This thread walks through a computational run on a nanobody (VHH) aimed at an ADF-H domain-containing protein from Blastocladiales, possibly one domain of a longer chain. ADF-homology domains are best known for binding actin. Every verdict on binding below came from a predicted view of the interface, and the structures were modelled too, so nothing here was measured.

Target sequence: MSATISPDVLPLLKKFRFRREKNVAALILKIDVQNLTIEHDTTLDDATLEDISDELPDSAPRYVLLSYVLELNDGRVTYPLVLMFYSPEAARPDWKMIYSASIATVADAAGTRGKMLELRDAEDLTDEWVRGELHGSH
Starting nanobody: QVQLQESGGGLVQAGGSLRLSCAVSGITFISANMYWYRQAPGKQRELVAIIHRLPFILYADSAKGRFTISRDNTKNTVYLQMDNLKPEDTAVYYCNAEYNGIDYWGQGTQVTVSS

This is the structural model for those sequences.
């Protein structure tokens, strides 16, 4: 059972998935828990992780679709598309459960592959942490 | 006036079953989101199960596979069927209704699972 992606979000997901910009960006989504719809919250372009962290509320969950700039050990640069589930401890338990149940729907629509990252404290969203999670797939 | 009245608690042996009921009046029940919470002595209240006004049911990990939430909109009643009960399920169980952005709570019903 999952919340439904609002029709106006689908074009935003498509546009974000096929971005050509070589910078850090985020598409942030929220759930209208009364209508069980996944809706646009905000989009950040050419942003730092601190900019993205500042957009995350203290007491409500969010989905964050992150376009990141990752330099590999051999000098190659990649631009992974990463889905993060932001679930702060202070959020209502029912909201956290609804978001957790709906994450697969978002991942499918966003076309993300690999591990979903879980973030419980907005201040933990740092370059060190993101790089560690992406390399920690090993 | 909004009223939520839980019933069906009691003493049961480990491995046993109980069915909790919560009768609701004073709101348009079919439009309410309904929840079961529980609180063990000395612990924080925890969410056990959700049954949303849109057909949408979720369970906490501690309840999955053992508990079943249901509602009867003709009787304005929500139920929690609890099977394979364990001593750690001992708690006061609360019915909660969310209606038009307002949370309403029952007084709770005690469930004690004996050892």
């Amino acid at each position: 059972m999952s919340a439904t992606i609002s029709p106006d979000v689908l074009p935003l997901l498509k546009k974000f998935r096929f971005r050509r910009e070589k910078n850090v960006a985020a598409l942030i989504l929220k759930i209208d828990v009364q209508n069980l719809t996944i809706e646009h919250d905000t989009t950040l372009d050419d942003a730092t992780l601190e900019d993205i962290s500042d957009e995350l509320p203290d007491s409500a969950p969010r989905y964050v679709l992150l376009s990141y700039v990752l330099e590999l050990n051999d000098g190659r640069v990649t631009y992974p598309l990463v889905l993060m589930f932001y679930s702060p401890e202070a959020a209502r338990p029912d909201w956290k459960m609804i978001y957790s149940a709906s994450i697969a729907t978002v991942a499918d629509a966003a076309g993300t592959r690999g591990k979903m990252l879980e973030l419980r404290d907005a201040e933990d969203l740092t370059d060190e942490w993101v790089r560690g999670e992406l390399h920690g797939s090993h | 006036q909004v009223q939520l009245q839980e019933s069906g608690g009691g003493l049961v042996q480990a491995g046993g079953s109980l069915r909790l009921s919560c009768a609701v009046s004073g709101i348009t029940f079919i439009s309410a989101n309904m929840y079961w919470y529980r609180q063990a002595p000395g612990k924080q209240r925890e969410l056990v199960a959700i049954i949303h006004r849109l057909p949408f049911i979720l369970y906490a990990d501690s309840a999955k596979g053992r508990f079943t939430i249901s509602r009867d909109n003709t009787k304005n009643t929500v139920y929690l069927q609890m099977d394979n009960l364990k001593p750690e399920d001992t708690a006061v169980y609360y019915c909660n209704a969310e209606y038009n952005g307002i949370d309403y709570w029952g007084q709770g019903t005690q469930v004690t699972v004996s050892s």

Numbering simply runs along each chain as shown, not by an antibody scheme.

The starting design sat on a patch made of one target helix (Pro93, Asp94, Met97, Ile98, Ala101), a strand residue (Leu36) and nearby loops (Met1, Ser2, Val33, Gln34, Asn35, Arg92). Most of the contacts came from the binder's CDR2. Its Leu58 lay against Met97, Ile98 and Ala101. Its Phe56 covered Met1, Ser2, Leu36 and Ile98, and its Ile50 met Asp94 and Met97. Next to that greasy stretch, the binder's His52 and Arg53 hydrogen-bonded to the target's backbone at Val33 and Gln34, respectively. Arg53 also bonded to Asn35, and Leu54 rested on Asn35 and Leu36.

The rest of the binder handled the more polar end. Tyr35 in CDR1 hydrogen-bonded to Asp94, framework Leu47 pressed on Pro93, Asp94 and Met97, and in CDR3 Glu98 bonded to Gln34 while Asp103 formed a salt bridge with Arg92. Each variant below was built on the best design so far, which I call the template.

### Variant 1: N33H

The edit replaced Asn33, a CDR1 residue of the binder that only grazed the target's Gln34, with histidine.

Modeling suggested that, upon N33H, the binder lost a great deal of affinity for the target. No trustworthy placement of the variant came out, so there were no new contacts to read. A likely reason is size: the histidine ring is bulkier than asparagine's side chain, and there may have been little room for it. The template stayed as it was.

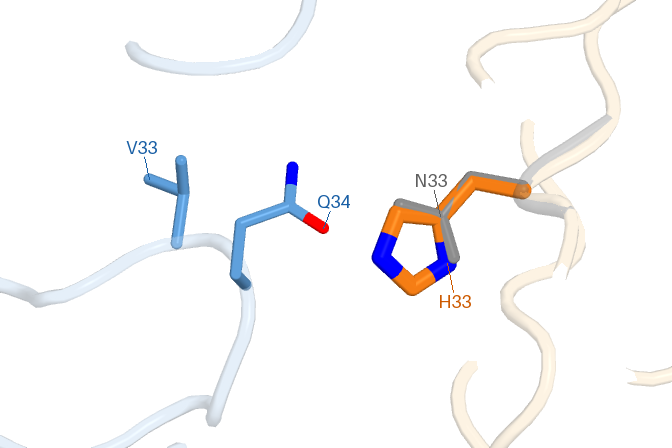
N33H laid onto the template's pose, with the old side chain in gray, the new one in orange and the target's Val33 and Gln34 in blue. Dashes in these pictures mark polar contacts in a single prediction; the description keeps to bonds found in a majority of the models.

### Variant 2: L58I

Here the binder's Leu58, at the far end of CDR2, became isoleucine. The leucine had been lying against Met97, Ile98 and Ala101 on the target helix.

What the L58I variant did to binding, relative to the template, was predicted to be a large reduction. The model could not settle on a dependable pose. Both side chains are equally greasy and nearly the same size, so the difference probably lay in shape: isoleucine branches closer to the backbone and may have filled the space along the helix less well. The template was unchanged.

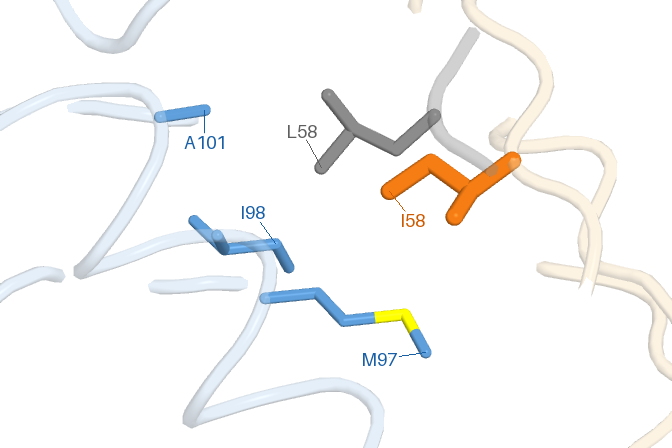
L58I beside the target's Met97, Ile98 and Ala101.

### Variant 3: P55V+D103E

Two edits went in together. Pro55, in the binder's CDR2, had only brushed the target's Met1, and it became valine. Asp103, in CDR3, held a salt bridge with the target's Arg92, and it became glutamate, which keeps the negative charge on a longer side chain.

Upon P55V+D103E, the complex with the target was predicted to form far less readily. The docked arrangement was lost as far as the model could tell. The extra length of glutamate may have upset the pairing with Arg92, but the valine came along with it, and nothing here separates the two. The template carried on without either edit.

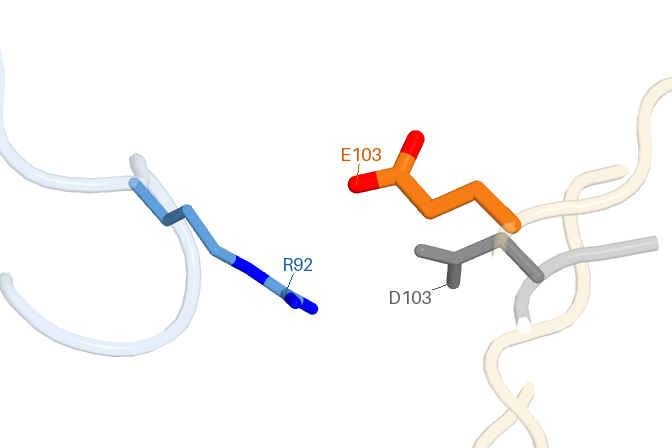
D103E, from the double variant, beside the target's Arg92.

### Variant 4: I50L+F56Y

Both edits fell in the greasy part of CDR2. Ile50, which touched Asp94 and Met97, became leucine. Phe56, which covered Met1, Ser2, Leu36 and Ile98, became tyrosine, in effect the same ring with a hydroxyl added.

With I50L+F56Y introduced, the predicted affinity of the binder for the target fell sharply. Again there was no pose worth trusting. One plausible cause was the tyrosine's polar hydroxyl, placed where the target offered mostly greasy side chains, though this pair alone could not show which edit did the harm. Neither was kept.

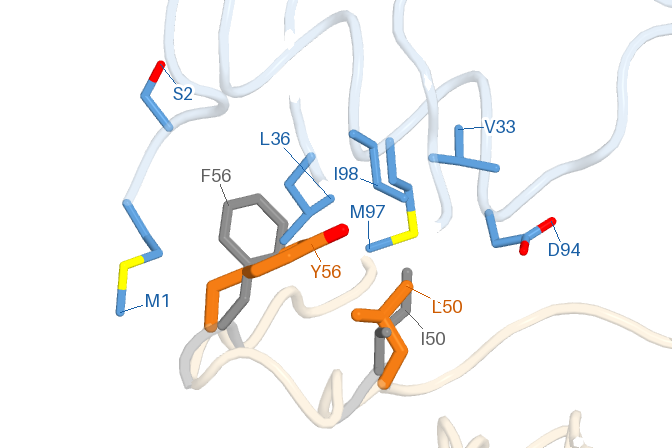
I50L and F56Y laid onto the template's pose, near the target's Met1, Ser2, Val33, Leu36, Asp94, Met97 and Ile98.

### Variant 5: H52R+E98H

His52 in CDR2 hydrogen-bonded to the backbone of the target's Val33 and rested on Leu36; it became arginine. Glu98 in CDR3 hydrogen-bonded to Gln34; it became histidine.

Set against the template, H52R+E98H was predicted to match it. Arg52 reached the backbone of both Val33 and Gln34 but gave up its contact with Leu36. His98 turned to Arg92 instead, bonding to it and lying against it. Elsewhere, the binder's Pro55 and Leu58 picked up contact with Met1, while Arg53 lost its hydrogen bonds to Gln34 and Asn35, and Leu54 came away from Asn35. The likeliest reading is a trade, with the new polar contacts offset by those Arg53 lost. A tie did not replace the template.

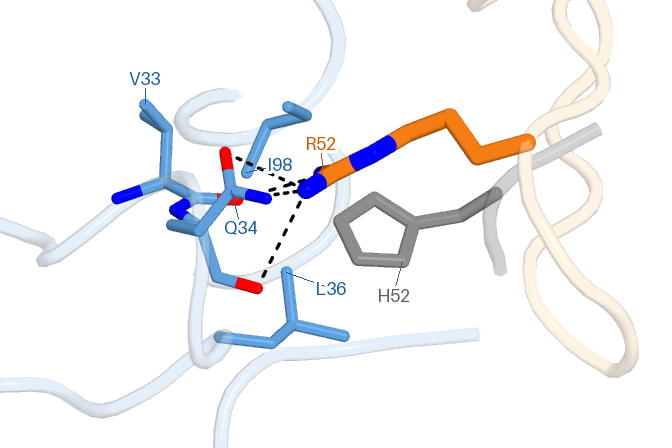
H52R near the target's Val33, Gln34, Leu36 and Ile98.

### Variant 6: Y35K

Tyr35, in the binder's CDR1, both hydrogen-bonded to the target's Asp94 and lay against it. The edit swapped it for lysine.

Y35K yielded a binder that was expected to grip the target just as firmly as the template did. Lys35 formed a salt bridge with Asp94 but also sat near Arg92, which carries the same positive charge. The binder's Glu98 shifted its attention as well, pairing with Arg92 while coming close to the like-charged Asp94. Attractions and repulsions of this kind may simply have balanced. The template kept its tyrosine.

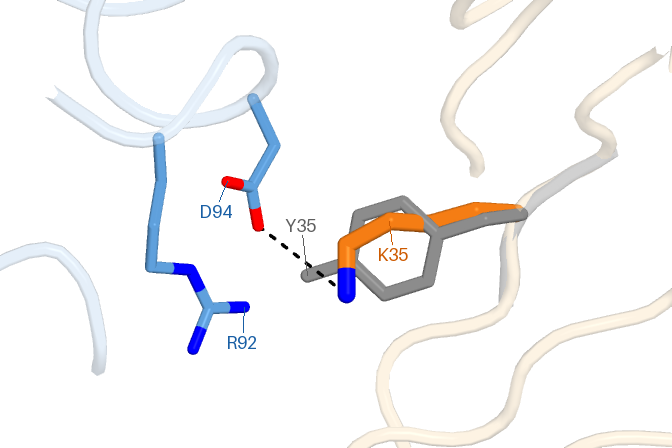
Y35K beside the target's Arg92 and Asp94.

### Variant 7: N33F

This edit went back to the binder's Asn33, which still only skimmed Gln34, and tried phenylalanine.

Modeling suggested that, upon N33F, the binder lost much of its affinity for the target. The model offered no reliable pose. Phenylalanine is large and greasy, and like the histidine tried earlier it put a ring where a small polar side chain had been, so crowding remained a reasonable guess. Asn33 stayed in the template.

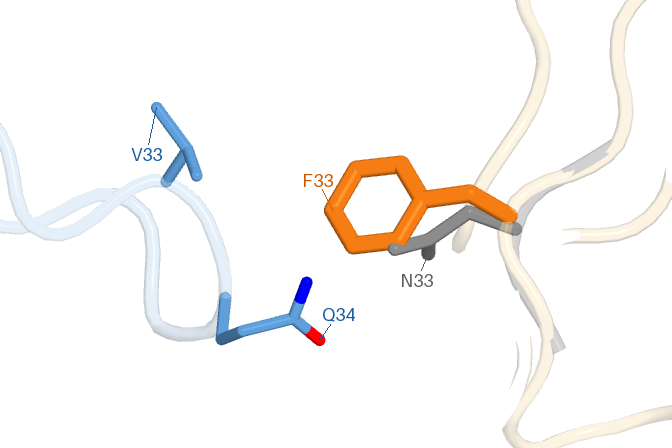
N33F laid onto the template's pose, near the target's Val33 and Gln34.

### Variant 8: F56L+E98R

Phe56, resting on Met1, Ser2, Leu36 and Ile98, became leucine, which is smaller but still greasy. Glu98, hydrogen-bonded to Gln34, became arginine, a reversal of charge.

What the F56L+E98R variant did to binding, relative to the template, was predicted to be a large improvement. Leu56 kept Met1 and Leu36 in reach. Arg98 lay against the target's Arg92 despite the like charges. The binder's Asn33 gained a hydrogen bond to Gln34, and Arg53 now rested on Gln34 as well. These contacts don't fully explain so large a gain, since one edit trimmed a contact surface and the other set two positive charges close together, and the pair was never split. Both edits were carried forward into the new template.

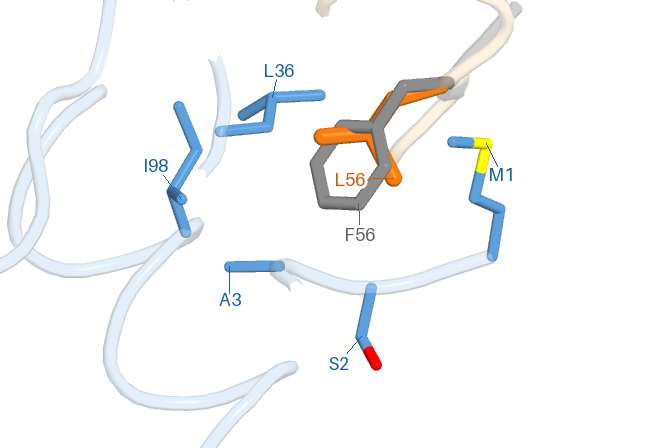
F56L near the target's Met1, Ser2, Ala3, Leu36 and Ile98.

### Variant 9: R53E

Arg53 in CDR2 hydrogen-bonded to the backbone of Gln34, lay against that residue, and bonded to Asn35. The edit made it glutamate, which is shorter and negatively charged.

Upon R53E, the complex with the target was predicted to form far less readily. No believable pose was found. A shorter side chain of opposite charge probably could not replace arginine's hydrogen bonds to this loop. The template kept Arg53.

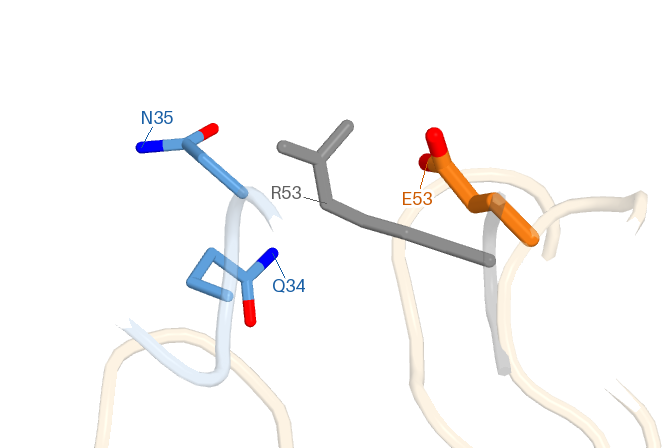
R53E laid onto the template's pose, near the target's Gln34 and Asn35.

### Variant 10: Y35R+L58I

Tyr35, bonded to Asp94, became arginine. Leu58, set against Met97, Ile98 and Ala101, became isoleucine, an edit already seen alone on the earlier template.

With Y35R+L58I introduced, the predicted affinity of the binder for the target fell steeply. The model gave no firm placement. L58I had done the same by itself, so the poorer fit of isoleucine against the helix could account for this result, and the arginine's own effect stayed hidden. The template did not move.

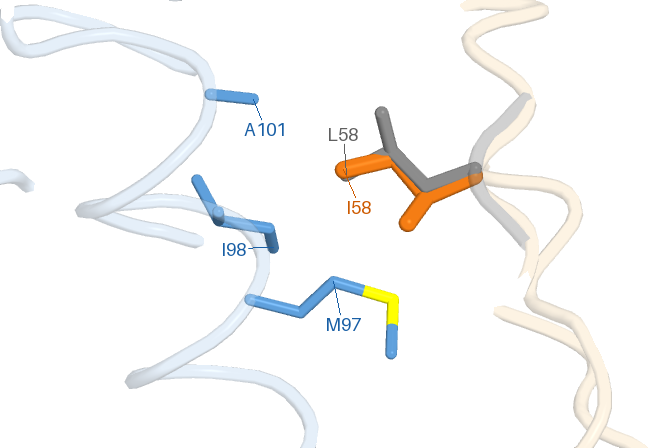
L58I, from the double variant, laid onto the template's pose near the target's Met97, Ile98 and Ala101.

### Variant 11: R98N+D103Y

Both edits were in CDR3, facing Arg92. Arg98, which lay against that residue, became asparagine. Asp103, which held the salt bridge with it, became tyrosine.

Set against the template, R98N+D103Y was predicted to underperform it. Tyr103 did find partners, hydrogen-bonding to both Arg92 and Asp94 and lying against them, but Asn98 only grazed Gln34. Further off, Asn33 lost its hydrogen bond to Gln34, and His52 no longer rested on that residue. The lost charge pairing between Asp103 and Arg92 may have cost more than the tyrosine returned, though the change at position 98 could have contributed too. The template kept both original residues.

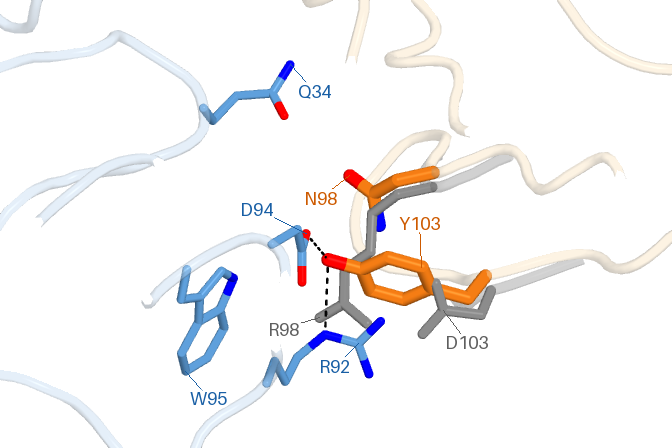
R98N and D103Y near the target's Gln34, Arg92, Asp94 and Trp95.

### Variant 12: S31D+I50L

Ser31, a CDR1 residue of the binder that barely met Gln34, became aspartate. Ile50, against Asp94 and Met97, became leucine, this time without a tyrosine at position 56.

S31D+I50L yielded a binder that was expected to grip the target just as firmly as the template. Leu50 touched the same two residues as before, and Asp31 remained at the fringe. The one loss was Asn33's hydrogen bond to Gln34. Leucine and isoleucine are alike in size and greasiness, which probably made them interchangeable here. The template was left alone.

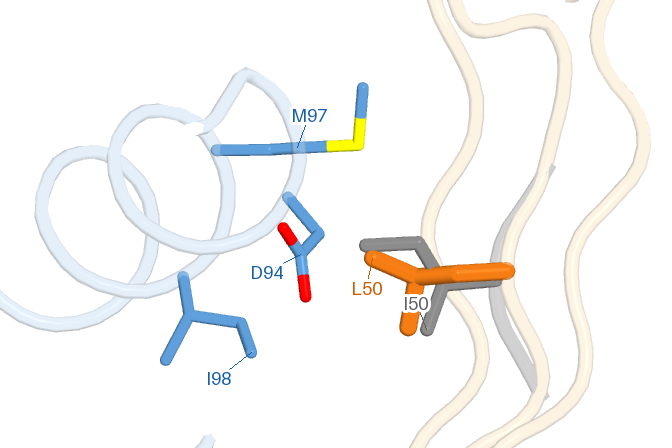
I50L near the target's Asp94, Met97 and Ile98.

### Variant 13: P55G

Pro55, in the binder's CDR2, lay against the target's Met1. The edit cut it back to glycine, which has no side chain to speak of.

Modeling suggested that, upon P55G, the binder gained affinity for the target. On paper the contacts went the other way: Gly55 only just met Met1, and Asn33's hydrogen bond to Gln34 disappeared. The contacts therefore don't explain the gain. Glycine's small size and flexibility may have let the loop settle more comfortably, but that is a guess. P55G joined F56L and E98R in the template.

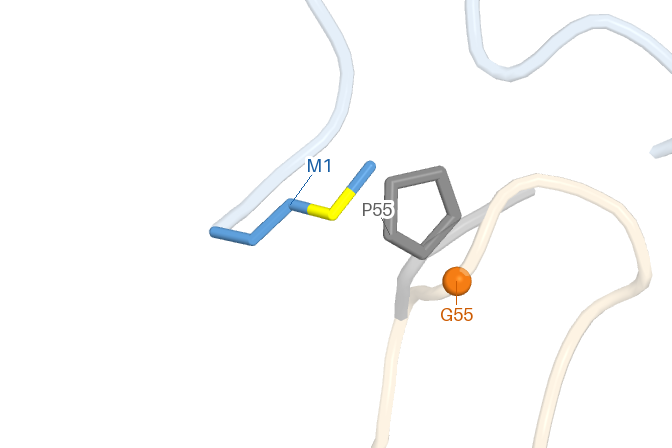
P55G beside the target's Met1.

### Variant 14: L56I

Leu56, brought in earlier, now rested on Met1, Leu36 and Ile98. The edit made it isoleucine.

What the L56I variant did to binding, relative to the template, was predicted to be a reduction. Ile56 held on to Met1 and Leu36 and picked up Ser2, but lost Ile98 on the helix. Since the two side chains are equally greasy, the different branching was the likely culprit. Leu56 stayed.

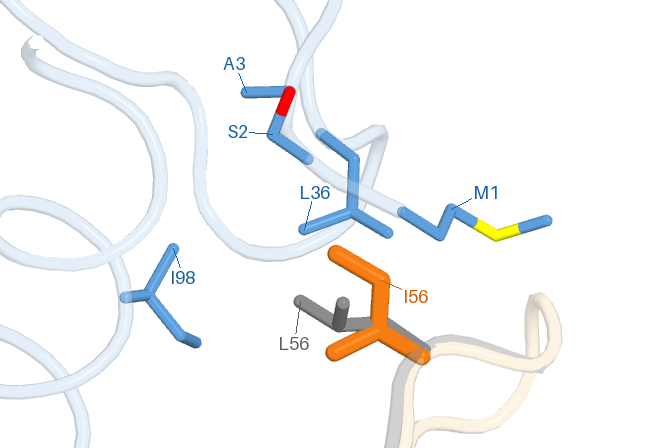
L56I near the target's Met1, Ser2, Ala3, Leu36 and Ile98.

### Variant 15: Y35K

This edit had been tried before, but the template had since changed, most notably here from Glu98 to Arg98. Tyr35 still hydrogen-bonded to Asp94 and lay against it.

Upon Y35K, the complex with the target was predicted to form far less readily. No dependable pose emerged. The first time, Glu98 had been there to pair with Arg92. Now the lysine joined the binder's Arg98 near the target's Arg92, and that pile-up of positive charge may have been too much. The template kept Tyr35.

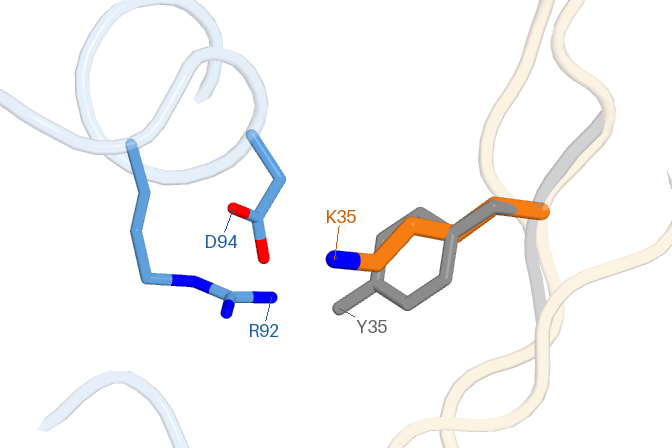
Y35K laid onto the template's pose, near the target's Arg92 and Asp94.

### Variant 16: L56Y

Leu56, against Met1, Leu36 and Ile98, became tyrosine, this time with no other edit.

With L56Y introduced, the predicted affinity of the binder for the target fell a long way. Tyr56 still reached Met1 and Leu36 but lost Ile98, and the neighbouring Leu54 came off Leu36. His52 gained a hydrogen bond to the backbone of Gln34, which evidently did not make up the difference. A bulky side chain with a polar hydroxyl probably suited this greasy spot poorly. Leu56 stayed put.

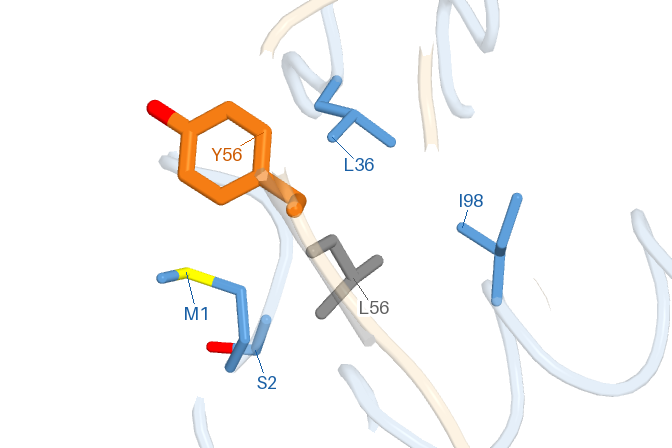
L56Y near the target's Met1, Ser2, Leu36 and Ile98.

### Variant 17: Y59F

Tyr59, next to Leu58 in CDR2, only skimmed the target's Met97. The edit removed its hydroxyl to give phenylalanine.

Set against the template, Y59F was predicted to match it. Phe59 skimmed Met97 just as the tyrosine had. The hydroxyl had shown no partner on the target, so losing it likely cost nothing. The template remained the same.

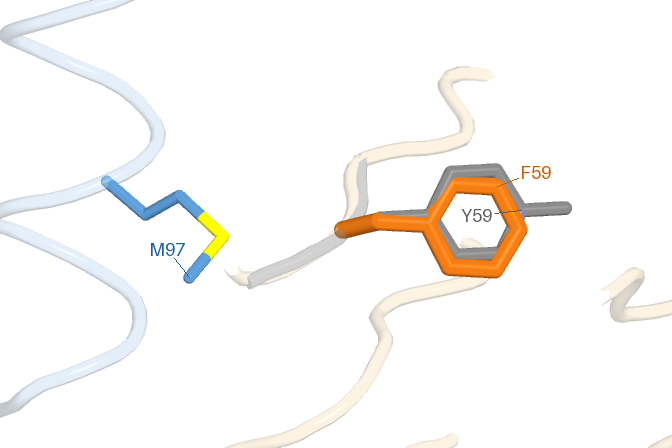
Y59F beside the target's Met97.

### Variant 18: R53K+L56T

Arg53, with its hydrogen bonds to Gln34's backbone and to Asn35, became lysine. Leu56, resting on Met1, Leu36 and Ile98, became threonine.

R53K+L56T yielded a binder that was expected to grip the target far less firmly than the template. Lys53 kept one hydrogen bond, to Gln34, and lost Asn35. Thr56 touched Met1 and Leu36 but not Ile98, and His52 no longer rested on Gln34. Threonine is smaller and more polar than leucine, and lysine made fewer bonds than arginine, so either or both could have been to blame. Neither edit was kept.

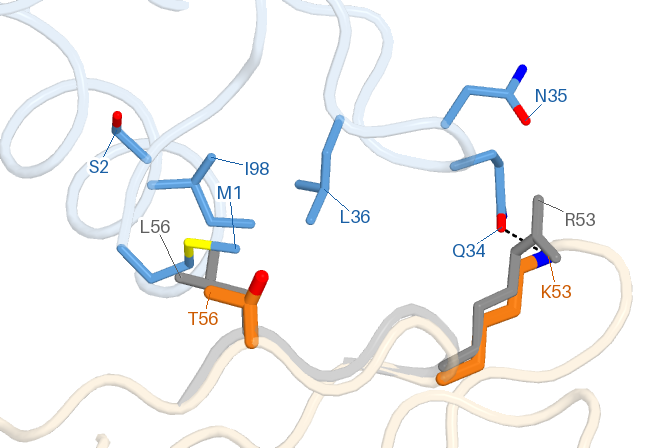
R53K and L56T near the target's Met1, Ser2, Gln34, Asn35, Leu36 and Ile98.

### The best design, and what this target wants

The best design overall was the starting nanobody with F56L, E98R and P55G, predicted to bind far better than the start.

Final sequence: QVQLQESGGGLVQAGGSLRLSCAVSGITFISANMYWYRQAPGKQRELVAIIHRLGLILYADSAKGRFTISRDNTKNTVYLQMDNLKPEDTAVYYCNARYNGIDYWGQGTQVTVSS

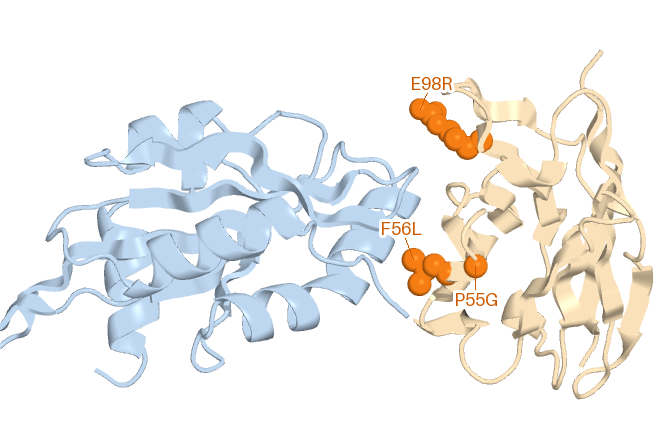
The whole final complex, with the target in pale blue, the binder in pale orange and the side chains that differ from the start as orange spheres.

The predictions favored a greasy CDR2 ridge against the target's helix and Leu36. Position 58 wanted leucine, and isoleucine failed there both alone and in company. Position 56 also favored leucine: isoleucine was worse and tyrosine much worse, while threonine failed only alongside another edit. Whether leucine truly beat the original phenylalanine is open, because E98R arrived with it. Position 50 seemed to accept either isoleucine or leucine. Leu47 sat on the same helix but was never varied.

Beside that ridge, position 53 favored arginine, whose long side chain bonded to the Gln34 and Asn35 loop. Glutamate there was a clear thing to avoid, and lysine looked doubtful. His52 also bonded to this loop, and arginine did no visible harm there when paired with E98H.

At the charged end, Asp103 paired with the target's Arg92, and both variants that replaced it did worse, each with a second edit in play. Arg98 came with the largest gain, but its own share is unknown. Tyr35 served Asp94 well, and lysine there was tolerated beside Glu98 but not beside Arg98, so charges in this corner are best judged together.

At the edges, position 33 was better left as asparagine than given a ring, and position 55 favored glycine over proline. Tyr59 could lose its hydroxyl freely. These are leanings of a model, worth testing at the bench before anyone relies on them.